User: The target is a coenzyme Q-binding protein COQ10 START domain-containing protein from Gammaproteobacteria: MENNNSQRYFYPSVPFTKTLHMERTIMAPAAEVWAVVGNFSAFDRFTDGLGKCQMIGEDIGQVRVKTFDSGDFVVDQLSYRDEKEMKMHFNIINTSLNIRNLWEFLRVEVISSNESKVVWEMAGEPKLGLQEELEKFLTDFAEDALENIKNICIEYENSTN

The starting design is a 65-residue minibinder: SKILKAEAKSILKTVVEAFPDNTTDPGYWQRIKDGLARIEKKVDKHEDEVSADEIGKDLIVVLRQ

Folding the sequences together gives this model.
């Protein structure tokens, strides 16, 4: 590491209000769920309206440029990843959306050999307006993505059994 | 790690084109654009590939202003 600033990307800065905690149980092995939700470069697979993901770098510290069909963009950075924990964290560097800052925390938890839980937590602030409006936007976004992730995993399980 | 010159330029163009017109803070927007232009000029000096780590770090510095 070249300086201490890279460590600050792994933790929310003050003031930072935890916005969301969302869960989705999926009848699929955790490794299969992680292969979908944990692929930082391929979020367009389950994110409606996301047209392109462009990656700069590899592993922790890699930068992702996301462009949406709306014309909006998000540039974020992978700040934490652990394959054994099935966790990853990332944070917005800059965006055209009404988001001043956003940290996202994703993990997959094992329930049983064929049942897993995706946990998606977020902490962020809007550029303007009410926190409640940001929370609704993020909730709608994440719940739609979680439904798509579930459907991808279930369809894969059905085709392999 | 390496990234293709063409891919790096495509990413930079994407970010530049997505920034809204800034009539309330033209200084901020111009600093971002100037920074992105400096990165593109650096990329242009290479033949085929550039350092992904270097470009990524440069991009973060510019965008976090």
């Amino acid at each position: 590491m070249e300086n201490n600033n890279s460590q600050r990307y792994f933790y929310p800065s003050v003031p930072f209000t935890k916005t969301l905690h969302m869960e989705r149980t999926i009848m699929a092995p955790a490794a299969e769920v992680w292969a979908v939700v944990g692929n930082f470069s391929a979020f367009d697979r389950f994110t409606d309206g996301l047209g392109k993901c462009q990656m700069i770098g590899e592993d922790i510290g890699q930068v992702r440029v996301k462009t949406f069909d709306s014309g909006d963009f998000v540039v974020d950075q992978l700040s934490y990843r652990d394959e054994k924990e099935m966790k990853m964290h990332f944070n917005i560097i800059n965006t055209s959306l009404n988001i001043r800052n956003l940290w996202e925390f994703l993990r997959v938890e094992v329930i049983s050999s064929n049942e897993s839980k995706v946990v998606w937590e977020m902490a962020g602030e809007p550029k303007l307006g009410l926190q409640e409006e940001l929370e609704k936007f993020l909730t709608d976004f994440a719940e739609d993505a979680l439904e798509n992730i579930k459907n991808i995993c279930i369809e894969y399980e059905n085709s392999t059994n | 790690s390496k990234i293709l010159k063409a891919e790096a330029k495509s990413i930079l163009k994407t970010v530049v084109e997505a920034f809204p017109d800034n009539t309330t803070d033209p200084g901020y927007w111009q600093r971002i654009k100037d920074g992105l232009a400096r990165i593109e000029k650096k990329v242009d000096k290479h033949e085929d590939e550039v350092s992904a780590d270097e470009i990524g770090k440069d991009l973060i510095v510019v965008l976090r202003q």

Where does it sit?

Model: On a face made mostly of strands. All structures and outcomes here are computed predictions, untested by experiment.

From binder helix 1, Ile11 and Val15 cover target Val65, Ala18 and Phe19 meet target Phe73, and Ser10 hydrogen-bonds to target Gln54. Tyr28 in helix 2 hydrogen-bonds to target Asn94, and helix 3 contributes Ile60, Leu63 and Arg64. Each candidate modifies the reference, the best binder so far, and is judged against it.

User: Would Val15→Leu with Ile55→Trp be a gain or a loss for binding?

Model: A predicted loss. Leu15 trades target Val65 for Phe73, while Trp55 in helix 3 rests against target Ile56, which Ile55 only grazed. These contacts don't reveal which substitution costs more.

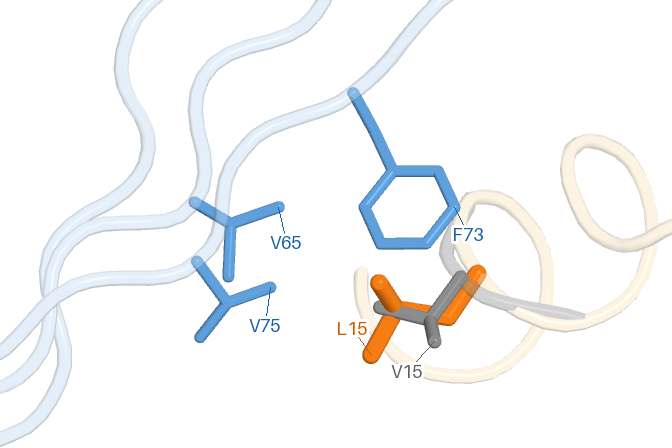
Val15→Leu near target Val65, Phe73 and Val75, with the old side chain gray, the new one orange and target residues blue. Here and below, any dashes link polar atoms that lie close in one sampled model; some don't hold up in repeat predictions, and the text doesn't count them.

User: Would Gly56→Val with Leu63→Arg make a stronger or a weaker candidate?

Model: Far weaker, by prediction, with no reliable placement on the target. Gly56 lay at the edge of target Ile56 and Val63. Leu63 nestled against target Val75 and Asn94, with a backbone hydrogen bond to the latter. Arginine may bring charge where a nonpolar group fits, or valine may crowd the helix.

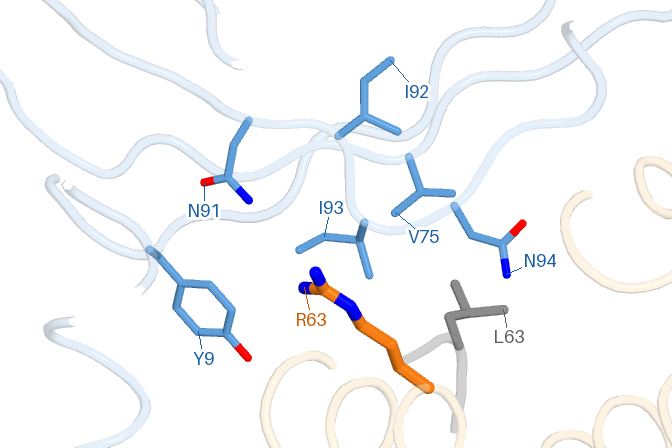
Leu63→Arg, laid onto the reference pose, near target Val75, Ile93 and Asn94.

User: Would Phe19→Ser with Leu63→Ile be a step backward?

Model: Yes, predicted binding worsens sharply, and no convincing complex forms. Serine removes the ring that met target Phe73. Isoleucine stays hydrophobic but branches nearer the backbone, which may fit target Val75 poorly. Either could be responsible.

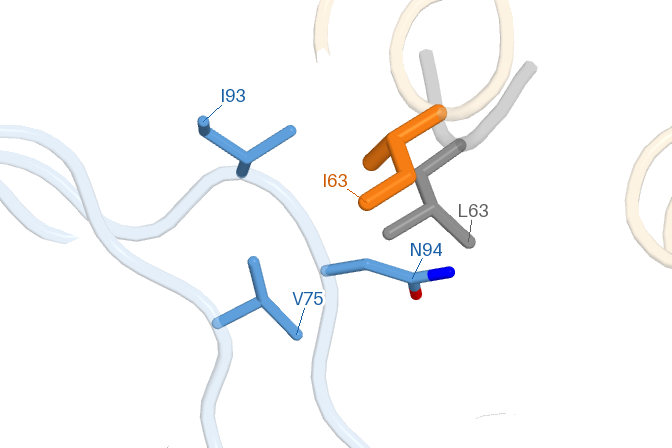
Leu63→Ile beside target Val75, Ile93 and Asn94.

User: Is Ile60→Val with Leu63→Phe a gain or a loss?

Model: A large computed loss, leaving the binder's position uncertain. Valine shortens the side chain that reached target Val63 and Gln77, while phenylalanine may be too bulky beside target Val75. Hydrophobic character alone seems insufficient for this pair.

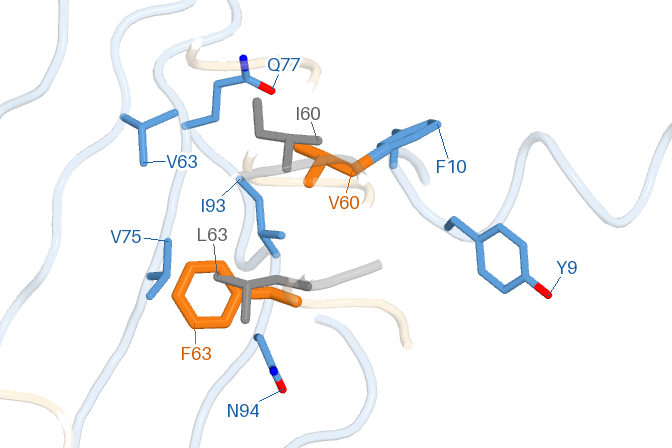
Ile60→Val and Leu63→Phe with target Val63, Val75, Gln77 and Asn94.

User: Is Ser1→Thr with Leu63→Gln stronger or weaker?

Model: Much weaker in the prediction, without a dependable pose. Ser1, at the binder's tip, only brushed target Gly57 and Glu58, so the likelier cause is a polar amide replacing leucine against target Val75.

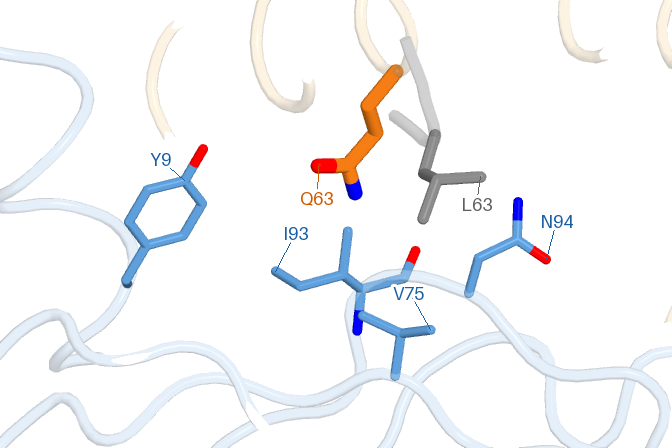
Leu63→Gln, laid onto the reference pose, near target Val75, Ile93 and Asn94.

User: Would Ser1→Tyr with Ala18→Trp set the binder back?

Model: Yes, modelled binding falls steeply, and no clear docking emerges. Ala18 fitted its small methyl group against target Phe73, where tryptophan plausibly lacks room, though the tyrosine may also contribute.

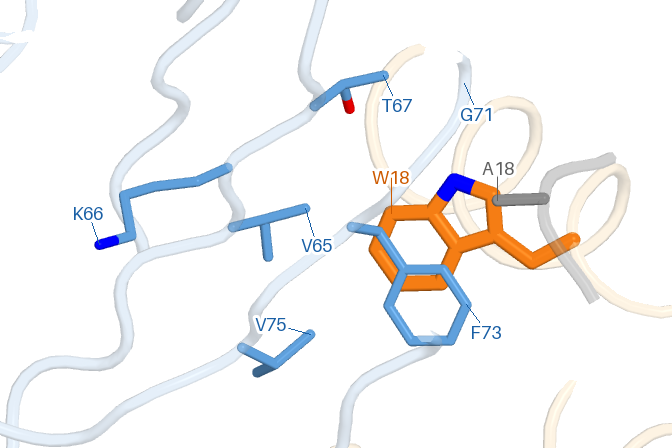
Ala18→Trp near target Val65, Thr67 and Phe73.

User: Is Ile60→His alone a gain or a loss?

Model: A large predicted loss, with no trustworthy pose. Ile60 lay against target Val63 and Gln77, and a flat, polar ring probably cannot reproduce the fit of its branched hydrocarbon.

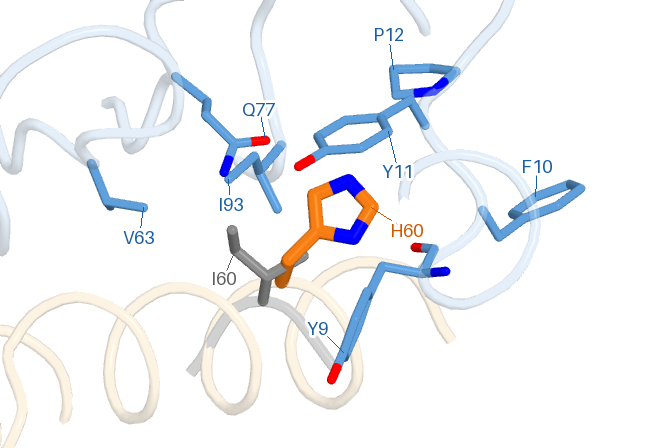
Ile60→His among target Val63, Gln77 and Ile93.

User: Would Asp21→Lys be stronger or weaker?

Model: Far stronger, the predictions suggest, and it becomes the reference. Neither side chain holds a steady target contact from this helix 1 position, so contacts don't explain the result. Reversing the charge might suit the end of the helix or acidic groups on the target.

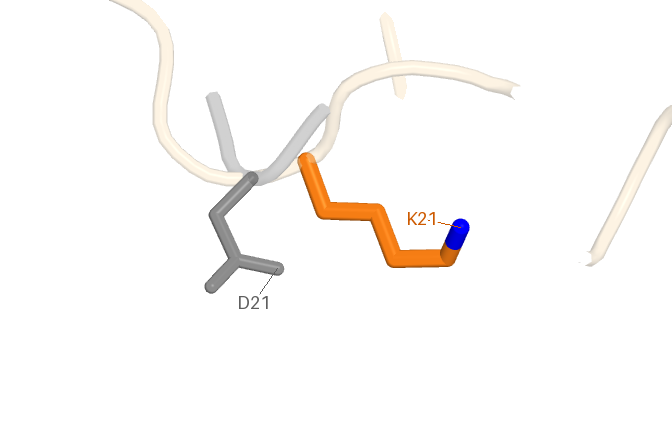
Asp21→Lys, with no target residue close enough to draw.

User: Would adding Gly27→Glu and Ile55→Phe be a step backward?

Model: No, a predicted step forward, and both are kept. Phe55 lies against target Ile56, whereas Ile55 had no steady partner in the reference. Position 27 in helix 2 has none before or after, though glutamate could stabilize the helix, so the credit may be shared. Elsewhere, binder Trp29 replaces Phe19 against target Phe73, and binder Ile11 and Val15 leave target Val65.

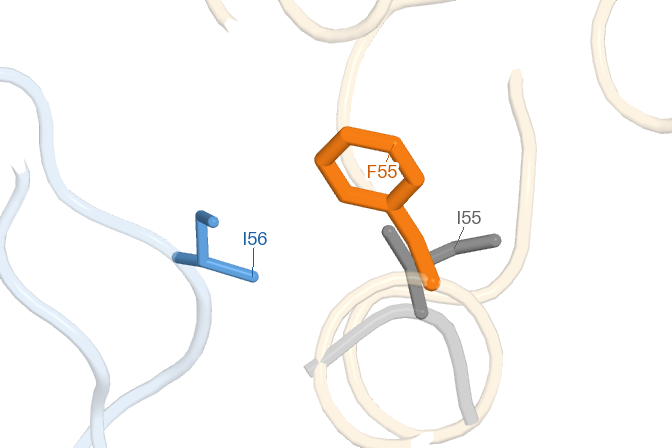
Ile55→Phe beside target Ile56.

User: Is Val15→Phe with Ile60→Asn a gain or a loss?

Model: A heavy loss is expected, as the binder finds no reliable placement. Val15 was touching target Phe73, and Ile60 target Val63. A ring may overfill the first spot, while asparagine offers little hydrophobic surface at the second.

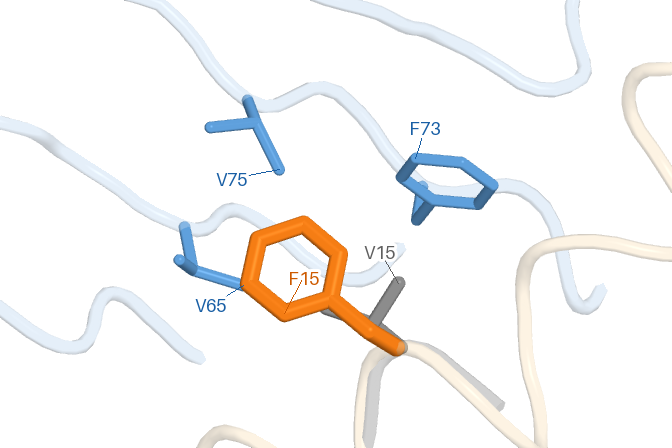
Val15→Phe, laid onto the reference pose, near target Val65, Phe73 and Val75.

User: Would Pro20→Lys with His46→Gly be stronger or weaker?

Model: Neither; predicted binding is about equivalent, so the reference stays. Lys20 gives up proline's contact with target Ser96, and loop position 46 has no steady partner either way. Other changes may offset each other: binder Val15 regains target Val65, and binder Phe19 takes over contacts with target Phe73 and Asn94 from binder Trp29 and Leu63.

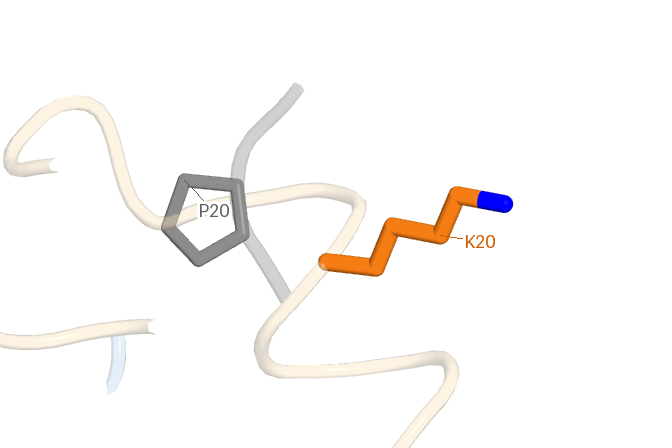
Pro20→Lys, with the old binder laid onto the new pose and no target residue close enough to draw.

User: Would Val15→Leu with Phe55→Tyr be a step backward?

Model: No, computed binding improves, and both join the reference. Leu15 spans target Val65 and Phe73, where valine reached only Phe73, and Tyr55 keeps a ring on target Ile56. Binder Ser1, Phe19 and Lys21 pick up target Glu58, Phe73 and Gly71, respectively, while binder Pro20, Trp29 and Leu63 lose some packing.

Leu15 fared worse alongside Trp55 in the starting design, so its value may depend on its surroundings, or the difference may lie with position 55.

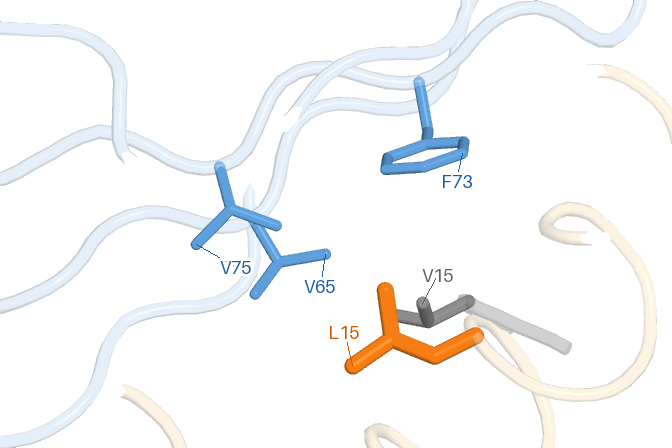
Val15→Leu with target Val65, Phe73 and Val75.

User: Is Ala52→Tyr with Ile60→Met a gain or a loss?

Model: A large predicted loss. Tyr52 in helix 3 presses on target Ile56 and Gly57, which alanine hardly reached, and Met60 keeps target Val63 while adding Ile93. Binder Ser1 and Lys21 lose contacts, but others form, so contacts give no clear explanation. Flexible methionine may be a poor stand-in for isoleucine's shape.

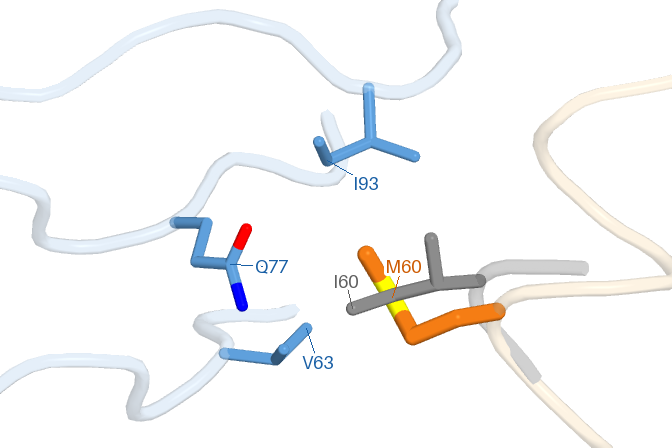
Ile60→Met near target Val63, Gln77 and Ile93.

User: Is Phe19→Val stronger or weaker?

Model: Neither; it is modelled as about equal and isn't kept. Valine loses the ring's contact with target Phe73, but the pose shifts and binder Trp29 meets that residue, perhaps compensating.

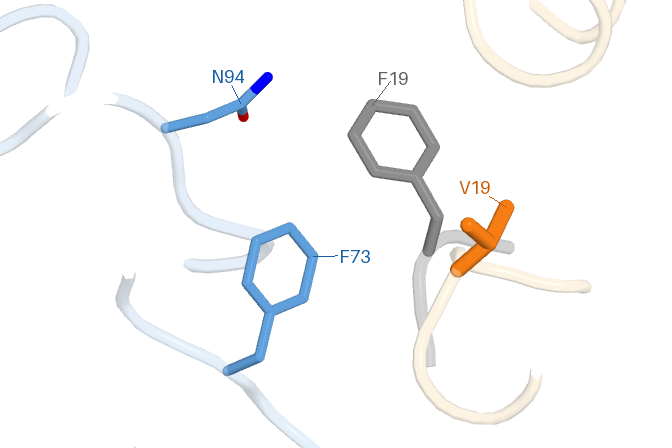
Phe19→Val near target Phe73 and Asn94.

User: Would Ala6→Lys with Pro20→Glu be a step backward?

Model: No, the prediction is more like standing still, and the reference holds. Neither helix 1 position steadily touches the target, before or after. Nearby contacts reshuffle: binder Lys21 leaves target Asp72 and Ser96, while binder Asn22 exchanges packing against target Phe73 for a hydrogen bond to the backbone of target Gly71.

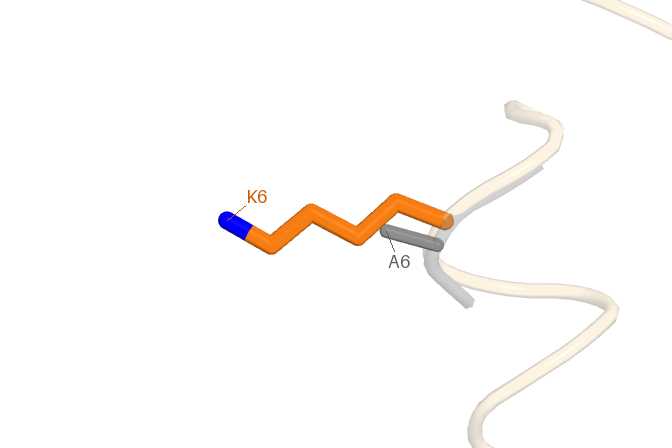
Ala6→Lys, with no target residue near enough to show.

User: Is Lys57→Arg with Arg64→Trp a gain or a loss?

Model: A predicted loss. Lys57 in helix 3 sat near the like charge of target Arg8, whereas Arg57 has no steady contact. Trp64 keeps target Ile93 but swaps target Tyr11 for Pro12, and binder Lys21 leaves target Gly71, Asp72 and Ser96. The rigid ring may fit less well than arginine's flexible chain, though the substitutions can't be separated.

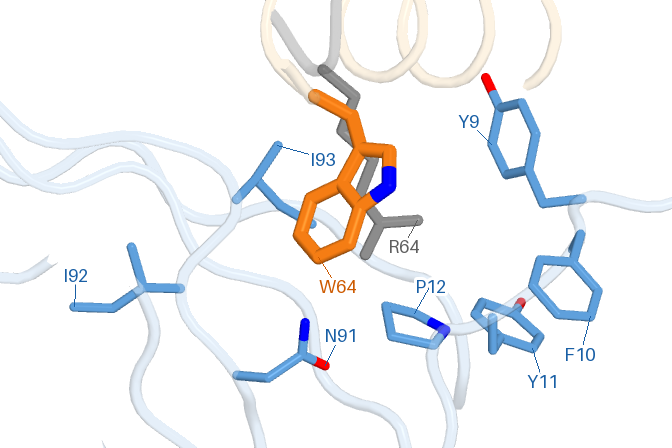
Arg64→Trp near target Tyr11, Pro12 and Ile93.

User: Which design comes out best overall?

Model: The one carrying Val15→Leu, Asp21→Lys, Gly27→Glu and Ile55→Tyr. It is predicted to bind far better than the start, with a confidently modelled interface.

Its sequence is: SKILKAEAKSILKTLVEAFPKNTTDPEYWQRIKDGLARIEKKVDKHEDEVSADEYGKDLIVVLRQ

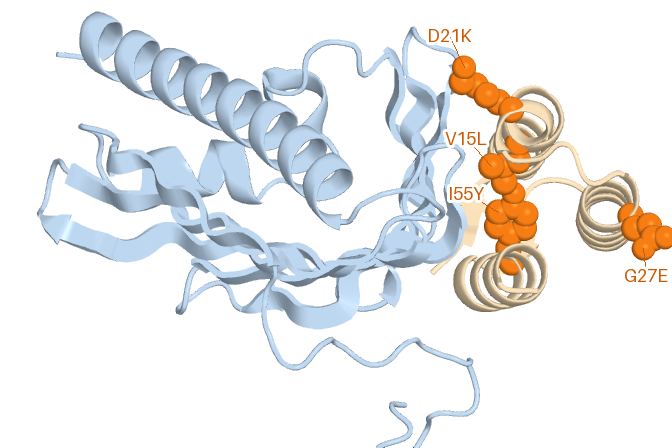
The final complex, with the target pale blue, the binder pale orange and side chains that differ from the start as orange spheres.

User: What does this target want from a binder?

Model: The predictions favor closely fitted hydrophobic side chains on helix 3: isoleucine at 60 against target Val63, and leucine at 63 against target Val75. Every candidate altering either fares far worse, even with conservative replacements, although only Ile60→His is tested alone. Phenylalanine or tyrosine at binder position 55 appears to suit target Ile56, and arginine at 64 suits target Tyr11 and Ile93.

On helix 1, they favor Leu15, in company with Tyr55, bridging target Val65 and Phe73, with a small Ala18 alongside. Lysine over aspartate at binder position 21 is the clearest single gain, while positions 6, 19 and 20 tolerate some change. Polar groups complete the interface: binder Ser10 and Thr14 hydrogen-bond to target Gln54, and binder Asn22 and Tyr28 to target Asn94.

Avoid reshaping binder positions 60 and 63, and be wary of large rings at 15, 18, 52 and 64 or tryptophan at 55, each seen only in a losing pair. More contact does not by itself mean better predicted binding.